The target is a bacterial GIY-YIG domain-containing protein.

Target sequence: MRINARKAAVAAYKERKVATGIYALHCGPAGQSWVGFAPDLSTIQNRLWFMLRAGGHRHAGLQRAWTAHGADSFRFEALEAVEEDVANVRDRVLKERRAHWSAKLGAEEI

Starting nanobody, numbered sequentially along the chain: EVQLVESGGRLVRTGGSLRLSCAASGLTFSDDISSWFRQAPGKEREVVADIDGAINDIWHADFVKGRFTISRDNAKNTVYLQMNSLKPEDTAVYYCARIVLEGGEWTGHWGQGTQVTVSS

Modelled complex:
Amino acid sequence: MRINARKAAVAAYKERKVATGIYALHCGPAGQSWVGFAPDLSTIQNRLWFMLRAGGHRHAGLQRAWTAHGADSFRFEALEAVEEDVANVRDRVLKERRAHWSAKLGAEEI
Amino acid sequence: EVQLVESGGRLVRTGGSLRLSCAASGLTFSDDISSWFRQAPGKEREVVADIDGAINDIWHADFVKGRFTISRDNAKNTVYLQMNSLKPEDTAVYYCARIVLEGGEWTGHWGQGTQVTVSS
């Protein structure tokens, strides 16, 4: 990608709308799932994969499952978009919806 | 261009204190993640603490909780790790990392590492 095209792509990316919401990670071989939330569902998988490869995920159980089974054993799923513009209200809703999905799926919260 | 410069690693005695610094250029604090990792000889790299700029949240690993504190100084574009009550098992190379969103992808930038050695 040429420098000018990359600058244009970065600018267009910054102007896009983001989907805030709830996601799950599933590890088939471990029979385990994890539920989190993100301000931007379109980029959270890339962030998770980077952090897990680096050994840097905060949740020790998720990190252990990743180390034991590898990236190919994991599936990402966007579960729910949360449309709330007021930040402190959005934070409360995200925590509530994460807990809901965690209970529904028998998953740990991340 | 992003550059991270670590400093502060040295030999200290058990029970001692040390502050690590990681000065960044080419980045400003925003939604990125600032992290400290460590790697001891023969062990896997492990996260010690991080600051998630997107949600303004700070986290410390259980094995350092109450002893280490991550912080940042926006004016100096610098991330710190205050290390108290040091133990021999804290001996490791400590790395800072900045994980940033660039063009729709999260990418990592790493320092060269700074050696911390805790003697008994």

All structures and binding outcomes here were predicted from computer models of the interface, not measured.

## Mutant 1: Asp52 and Glu105

With aspartate 52 to glutamate and glutamate 105 to tyrosine, the binder was predicted to hold the target more tightly than the starting design did. In CDR2, the longer Glu52 kept the salt bridge to the target's Arg47. In CDR3, Tyr105 lay against target Asn46, which the glutamate had only grazed.

The binder's Val47 also gained a backbone hydrogen bond to target Gly55, while its Ile33 eased away from target Arg47. Either substitution could have supplied the gain, and both became part of the baseline, the best design so far.

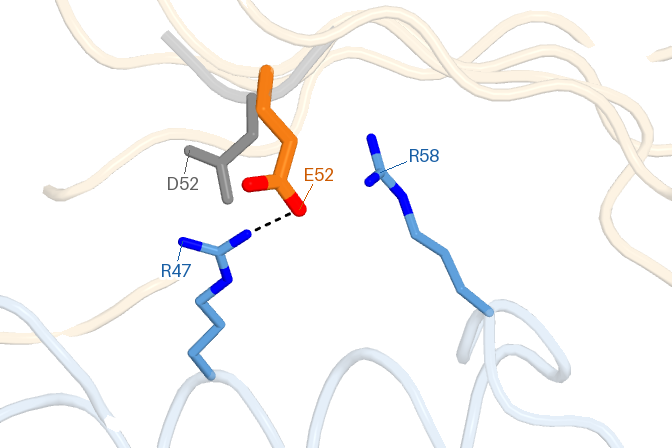
Aspartate 52 to glutamate beside Arg47 and Arg58, with the old side chain gray, the new one orange and target residues blue. Each close-up shows one of several predicted models, with close polar atoms joined by dashes; a bond that most other predictions lack is treated as absent in the text.

## Mutant 2: Ser30 and Ile33

The affinity of a mutant with serine 30 to aspartate and isoleucine 33 to leucine was estimated to be close to the baseline's. Neither residue at position 30 held a steady contact. Leu33 reached the target's Arg47 and Met51, where isoleucine had only brushed the arginine, but the backbone bond to target Gly55 disappeared. Gain and loss may have cancelled, and the baseline stayed.

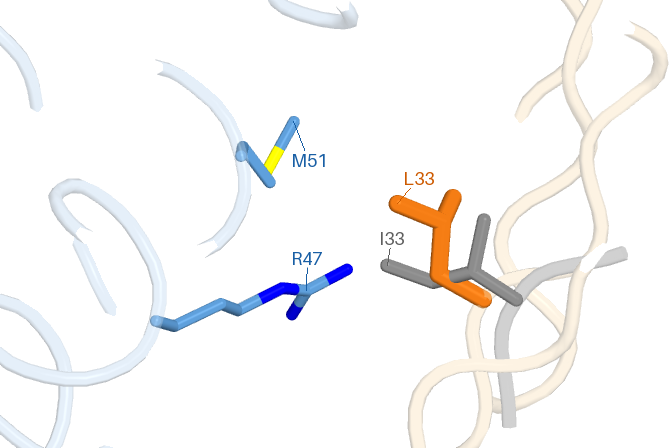
Isoleucine 33 to leucine, with the target's Arg47 and Met51.

## Mutant 3: Asp50, Glu52, Asp57 and Gly104

Compared with the baseline, a binder carrying aspartate 50 to glutamate, glutamate 52 to arginine, aspartate 57 to serine and glycine 104 to lysine showed a large predicted loss of affinity. It could not be placed reliably on the target and was dropped.

In the baseline, Asp50 and Asp57 formed salt bridges with target Arg58, as Glu52 did with target Arg47. Removing one acid and turning another positive probably spoiled that charge match, though the other substitutions may have contributed.

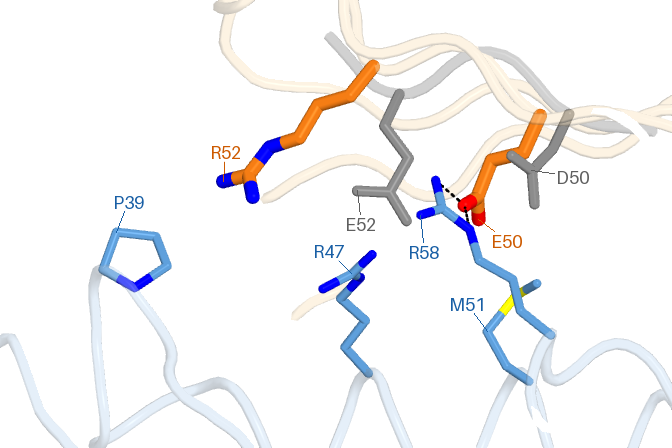
Glutamate 52 to arginine and aspartate 50 to glutamate, with target Pro39, Arg47, Met51 and Arg58.

## Mutant 4: Ile33, Gly104, Tyr105 and Gly108

Together, isoleucine 33 to valine, glycine 104 to asparagine, tyrosine 105 to arginine and glycine 108 to serine made the binder far inferior in modelled binding. No dependable complex emerged, and none was kept. The mutant gave up the ring that had rested on target Asn46 and brought positive charge toward an arginine-bearing surface. It also added side chains where glycines had skimmed the target.

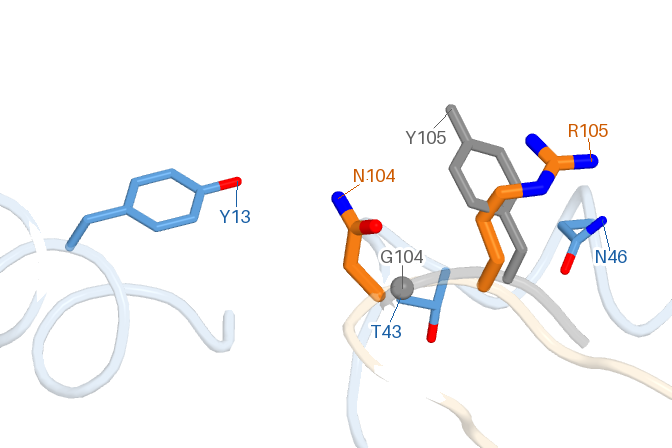
Glycine 104 to asparagine and tyrosine 105 to arginine, with target Tyr13, Thr43 and Asn46.

## Mutant 5: Glu52 and Gly108

Glutamate 52 to tryptophan with glycine 108 to tyrosine was weighed against the baseline, and its predicted binding was judged far worse. With no trustworthy binding mode, it was discarded. Tryptophan could not replace the salt bridge to target Arg47, and tyrosine may have been too large for the space beside target Phe50.

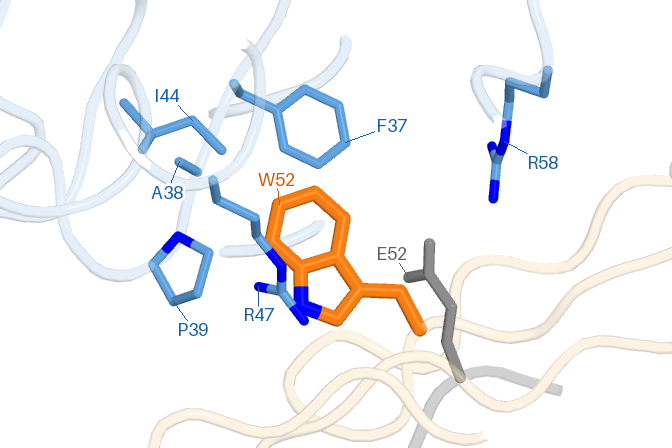
Glutamate 52 to tryptophan among target residues including Pro39, Arg47 and Arg58.

## Mutant 6: Trp59, Gly104, Thr107 and Gly108

With tryptophan 59 to tyrosine, glycine 104 to threonine, threonine 107 to methionine and glycine 108 to phenylalanine, the binder was expected to bind far less tightly. Its placement was uncertain, and the baseline stood.

Trp59 had leaned on target Arg58, a favorable pairing of a broad aromatic ring with a positive side chain. Thr107 and Gly108 had lightly touched target Phe50. A smaller ring at the first site or crowding in CDR3 could explain the loss.

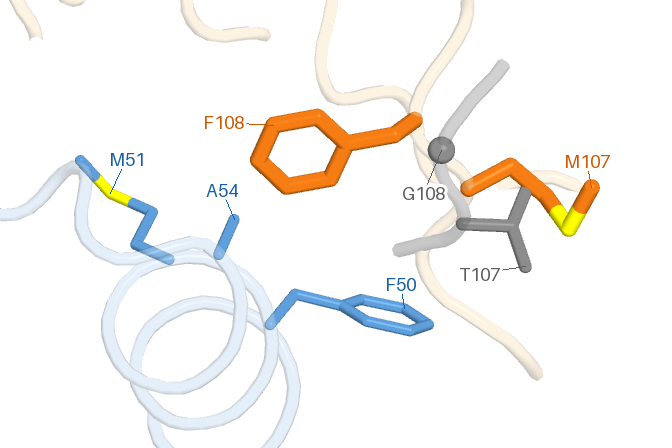
Glycine 108 to phenylalanine and threonine 107 to methionine, with target Phe50, Met51 and Ala54.

## Mutant 7: Ile58 and Leu101

For isoleucine 58 to threonine with leucine 101 to tyrosine, affinity was estimated to be lower than the baseline's, so the pair was set aside. Position 58 stayed at the fringe of target Arg58. Leu101 had fitted against both Tyr13 and Thr43 of the target, whereas Tyr101 kept only Thr43, suggesting a poorer fit for the ring in this orientation. The binder's Ile33 regained target Arg47, but the backbone bond to target Gly55 was lost.

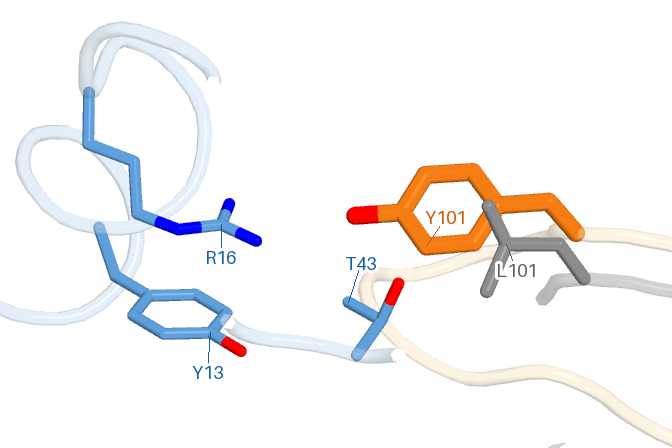
Leucine 101 to tyrosine, with target Tyr13, Arg16 and Thr43.

## Mutant 8: Glu52, Trp59, Trp106 and Gly108

Relative to the baseline, a binder with glutamate 52 to tyrosine, tryptophan 59 to glutamate, tryptophan 106 to serine and glycine 108 to tryptophan showed a steep fall in computed affinity. It gave no credible complex and was rejected. The substitutions removed the acid paired with target Arg47 and the rings lying against target Arg47 and Arg58, while adding bulk near target Phe50. Any of these could have been costly.

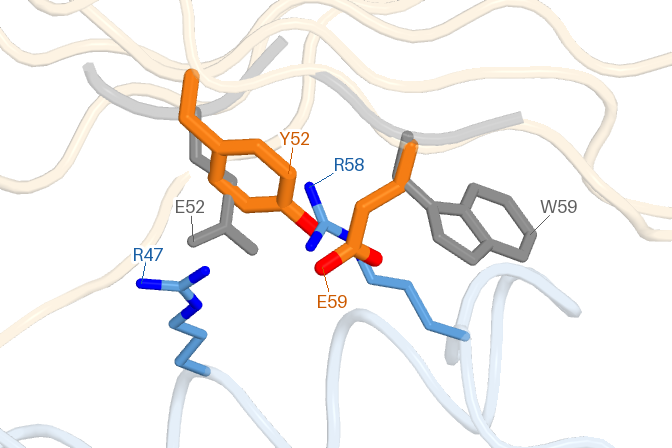
Glutamate 52 to tyrosine and tryptophan 59 to glutamate, overlaid on the baseline's pose beside target Arg47 and Arg58.

## Mutant 9: Leu101, Gly103, Gly104 and Gly108

Leucine 101 to isoleucine, glycine 103 to phenylalanine, glycine 104 to glutamate and glycine 108 to alanine left the binder far behind the baseline in predicted binding. It had no reliable position on the target and went no further. Glycine permits backbone shapes that other residues resist, so replacing three may have distorted CDR3 where it passed the target's Tyr13 and Phe50.

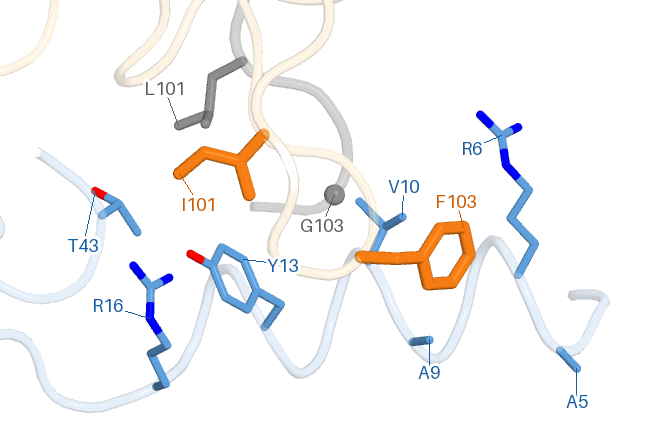
Glycine 103 to phenylalanine and leucine 101 to isoleucine, with target residues including Val10, Tyr13 and Thr43.

## Mutant 10: Ile33 and Ile55

When isoleucine 33 to leucine and isoleucine 55 to phenylalanine were set against the baseline, modelled binding was judged about equal. Ile55 had made no lasting contact, but Phe55 settled into a target patch formed by Phe37, Ala38, Pro39, Arg90 and Leu94. That largely nonpolar surface was a natural partner for an aromatic ring. Leu33 met target Met51.

Perhaps offsetting this, the binder's Arg45 lost its packing against target Ala54, and the backbone bond to target Gly55 broke. The baseline was unchanged.

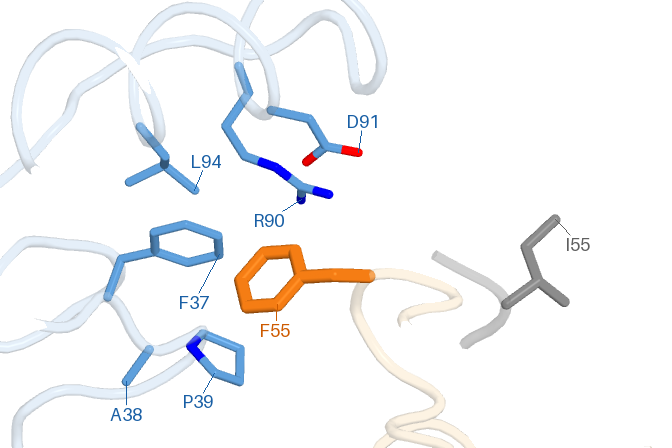
Isoleucine 55 to phenylalanine near target Phe37, Pro39, Arg90 and Leu94, with the old binder overlaid on the new pose.

## Mutant 11: Gly103 and Gly104

With glycine 103 to isoleucine and glycine 104 to proline, the binder was predicted to bind less tightly, and neither was retained. Ile103 made firmer contact with target Tyr13, but Pro104 lost glycine's light touch on target Thr43 and Asn46. As in mutant 7, the binder's Ile33 gained target Arg47 while the bond to target Gly55 went. Stiffening the loop may have cost more than the added packing returned.

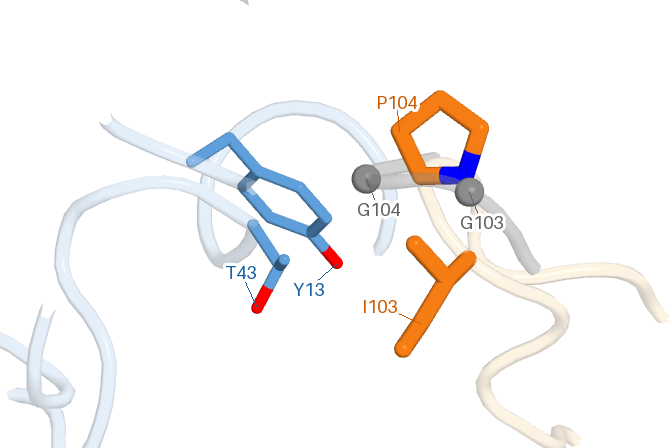
Glycine 103 to isoleucine and glycine 104 to proline, with target Tyr13 and Thr43.

## Mutant 12: Ile33, Gly53, Ile55 and Leu101

A mutant combining isoleucine 33 to leucine, glycine 53 to histidine, isoleucine 55 to phenylalanine and leucine 101 to tyrosine had a higher estimated affinity than the baseline, and replaced it. Leu33 lay against target Arg47 and Met51, Phe55 filled the same patch as in mutant 10, and Tyr101 now rested on target Tyr13, leaving Thr43. His53, like the glycine before it, had no steady partner.

The binder also shifted on the target. Its Phe29 gained target Val10 and Tyr13, and its Asp32 formed a salt bridge with target Arg47. In exchange, Arg45, Val47 and Ile99 gave up contacts with target Ala54, Gly55 and Met51, respectively.

Only His53 and Tyr101 separated this design from mutant 10, so one or both apparently tipped the balance. Tyr101 had earlier belonged to a losing pair, a hint that its value depended on its neighbors.

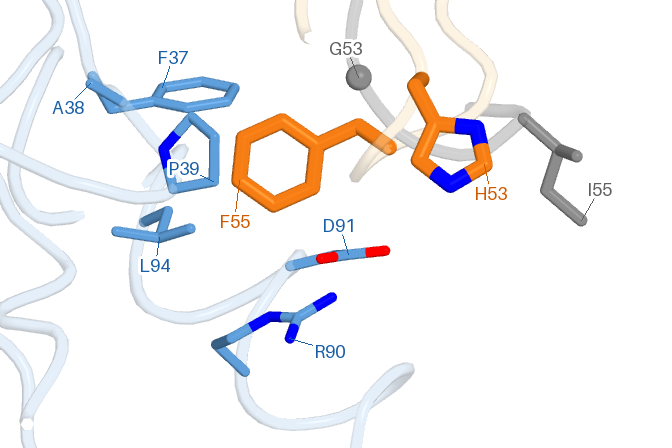
Isoleucine 55 to phenylalanine and glycine 53 to histidine, with target Phe37, Pro39, Arg90 and Leu94 and the old binder overlaid on the new pose.

## Mutant 13: Phe55 and Gly108

Against the new baseline, a binder carrying phenylalanine 55 to tyrosine and glycine 108 to aspartate showed a large loss of predicted affinity. It could not be positioned with confidence and was dropped. The new hydroxyl may have suited the mostly nonpolar patch poorly, or the charge may have been unwelcome beside target Phe50. Earlier results with Gly108 replacements made that position a strong suspect.

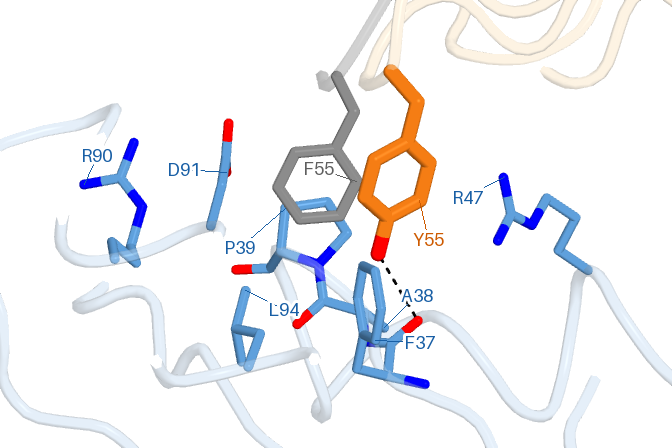
Phenylalanine 55 to tyrosine among target residues including Phe37, Pro39, Arg90 and Leu94.

## Mutant 14: Phe29 and Ile58

Phenylalanine 29 to leucine with isoleucine 58 to threonine was compared with the baseline, and its computed binding was judged better. Leu29 kept the target's Ala9 and Val10 but let go of Tyr13. The binder's Ser30 now nestled against that tyrosine and hydrogen-bonded to it, while Leu27 reached target Arg6.

The smaller side chain plausibly let CDR1 settle along this target helix. Thr58 still only grazed target Arg58, though a contribution from it could not be excluded. Both substitutions joined the baseline.

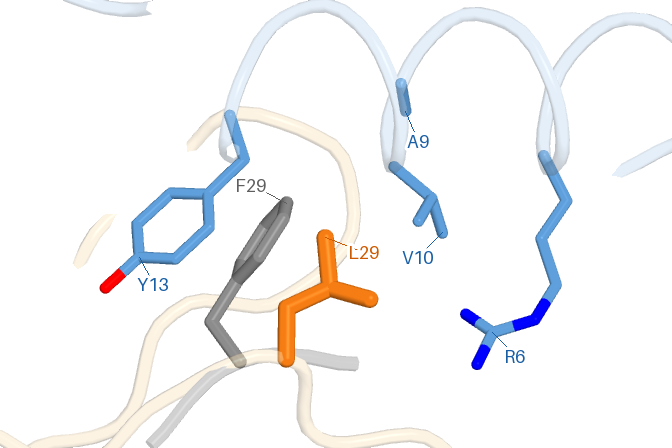
Phenylalanine 29 to leucine, with target Arg6, Ala9, Val10 and Tyr13.

## Mutant 15: Asp50 and His109

With aspartate 50 to glutamate and histidine 109 to isoleucine, the binder was expected to grip the target less tightly, so the baseline held. Glu50 preserved the salt bridge to target Arg58, and position 109 remained in marginal contact with target Phe50. The contacts did not explain the loss.

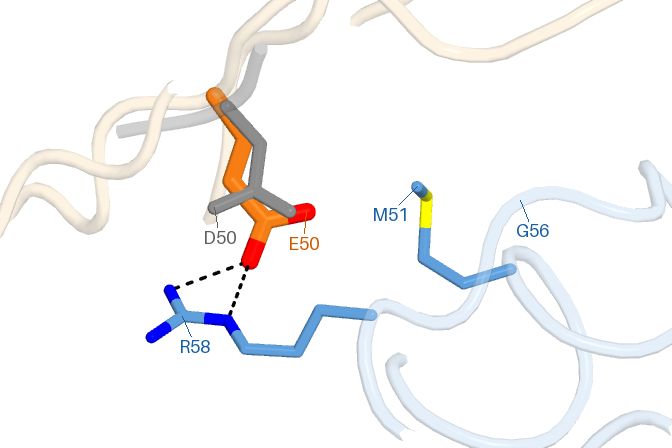
Aspartate 50 to glutamate, with target Met51, Gly56 and Arg58.

## Mutant 16: Ser30 and Ile99

For serine 30 to asparagine with isoleucine 99 to glutamine, estimated affinity fell below the baseline's, and neither was kept. Asn30 lost both the hydrogen bond and the packing with target Tyr13. Gln99 stayed against target Arg47 and Phe50 and even added a hydrogen bond to the arginine's backbone. That bond apparently could not make up for releasing Tyr13, for placing a polar amide beside Phe50, or for both.

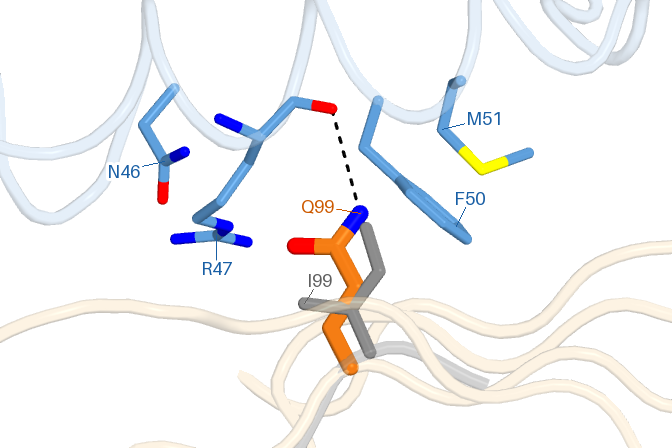
Isoleucine 99 to glutamine, with target Asn46, Arg47, Phe50 and Met51.

## Mutant 17: Leu33 and Phe55

Leucine 33 to isoleucine and phenylalanine 55 to isoleucine, both returns to the starting residue, made the binder far inferior to the baseline in predicted binding. Ile33 lost target Met51 and scarcely reached Arg47, while Ile55 left the nonpolar patch empty.

The binder shifted and recovered its backbone bond to target Gly55, but Leu27 and Ser30 came away from target Arg6 and Tyr13. Leu33 and Phe55, neutral as a pair in mutant 10, now seemed to support the orientation that CDR1 relied on. Both stayed in the baseline.

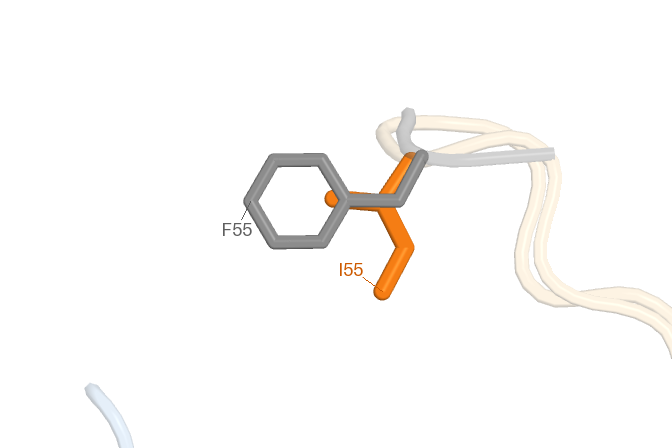
Phenylalanine 55 to isoleucine, with the old binder overlaid on the new pose and no target residue close enough to draw.

## The resulting design

The best design was mutant 14, predicted to bind far better than the starting nanobody, with a confidently modelled interface. It carried Leu29, Leu33, Glu52, His53, Phe55, Thr58, Tyr101 and Tyr105.

Final sequence: EVQLVESGGRLVRTGGSLRLSCAASGLTLSDDLSSWFRQAPGKEREVVADIEHAFNDTWHADFVKGRFTISRDNAKNTVYLQMNSLKPEDTAVYYCARIVYEGGYWTGHWGQGTQVTVSS

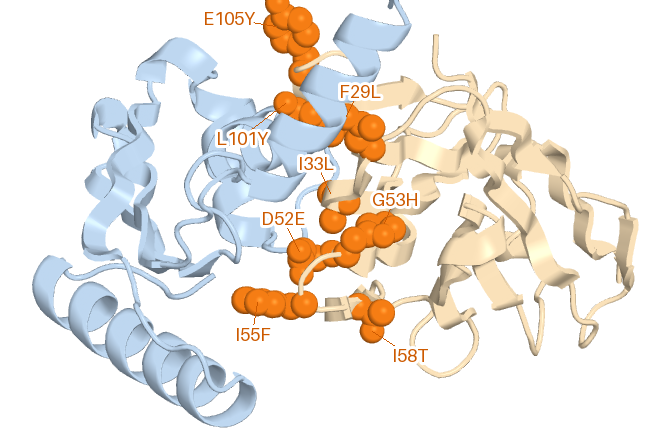
The final complex, with the target pale blue, the binder pale orange and side chains that differ from the start as orange spheres.

## What this target wants

The predictions favored acids facing the target's arginines: Asp32 and Glu52 for Arg47, and Asp50 and Asp57 for Arg58, with the binder's Trp59 alongside. Around these, they favored nonpolar packing. Leu33 met target Arg47 and Met51, Ile99 and Trp110 covered target Phe50, and Phe55 occupied the patch around target Pro39 and Leu94. Along the target helix from Arg6 to Tyr13, the preferred design used leucines at 27 and 29, a small hydrogen-bonding serine at 30 and a tyrosine at 101.

The predictions disfavored mutants that removed the CDR2 acids or replaced the glycines at 103, 104 or 108. Every mutant that altered Gly108 fared far worse, even with alanine or serine, although that position was never changed alone. Extra contacts were no guarantee of a gain either: the modelled improvements came from combinations that added packing while keeping the salt bridges and those CDR3 glycines in place.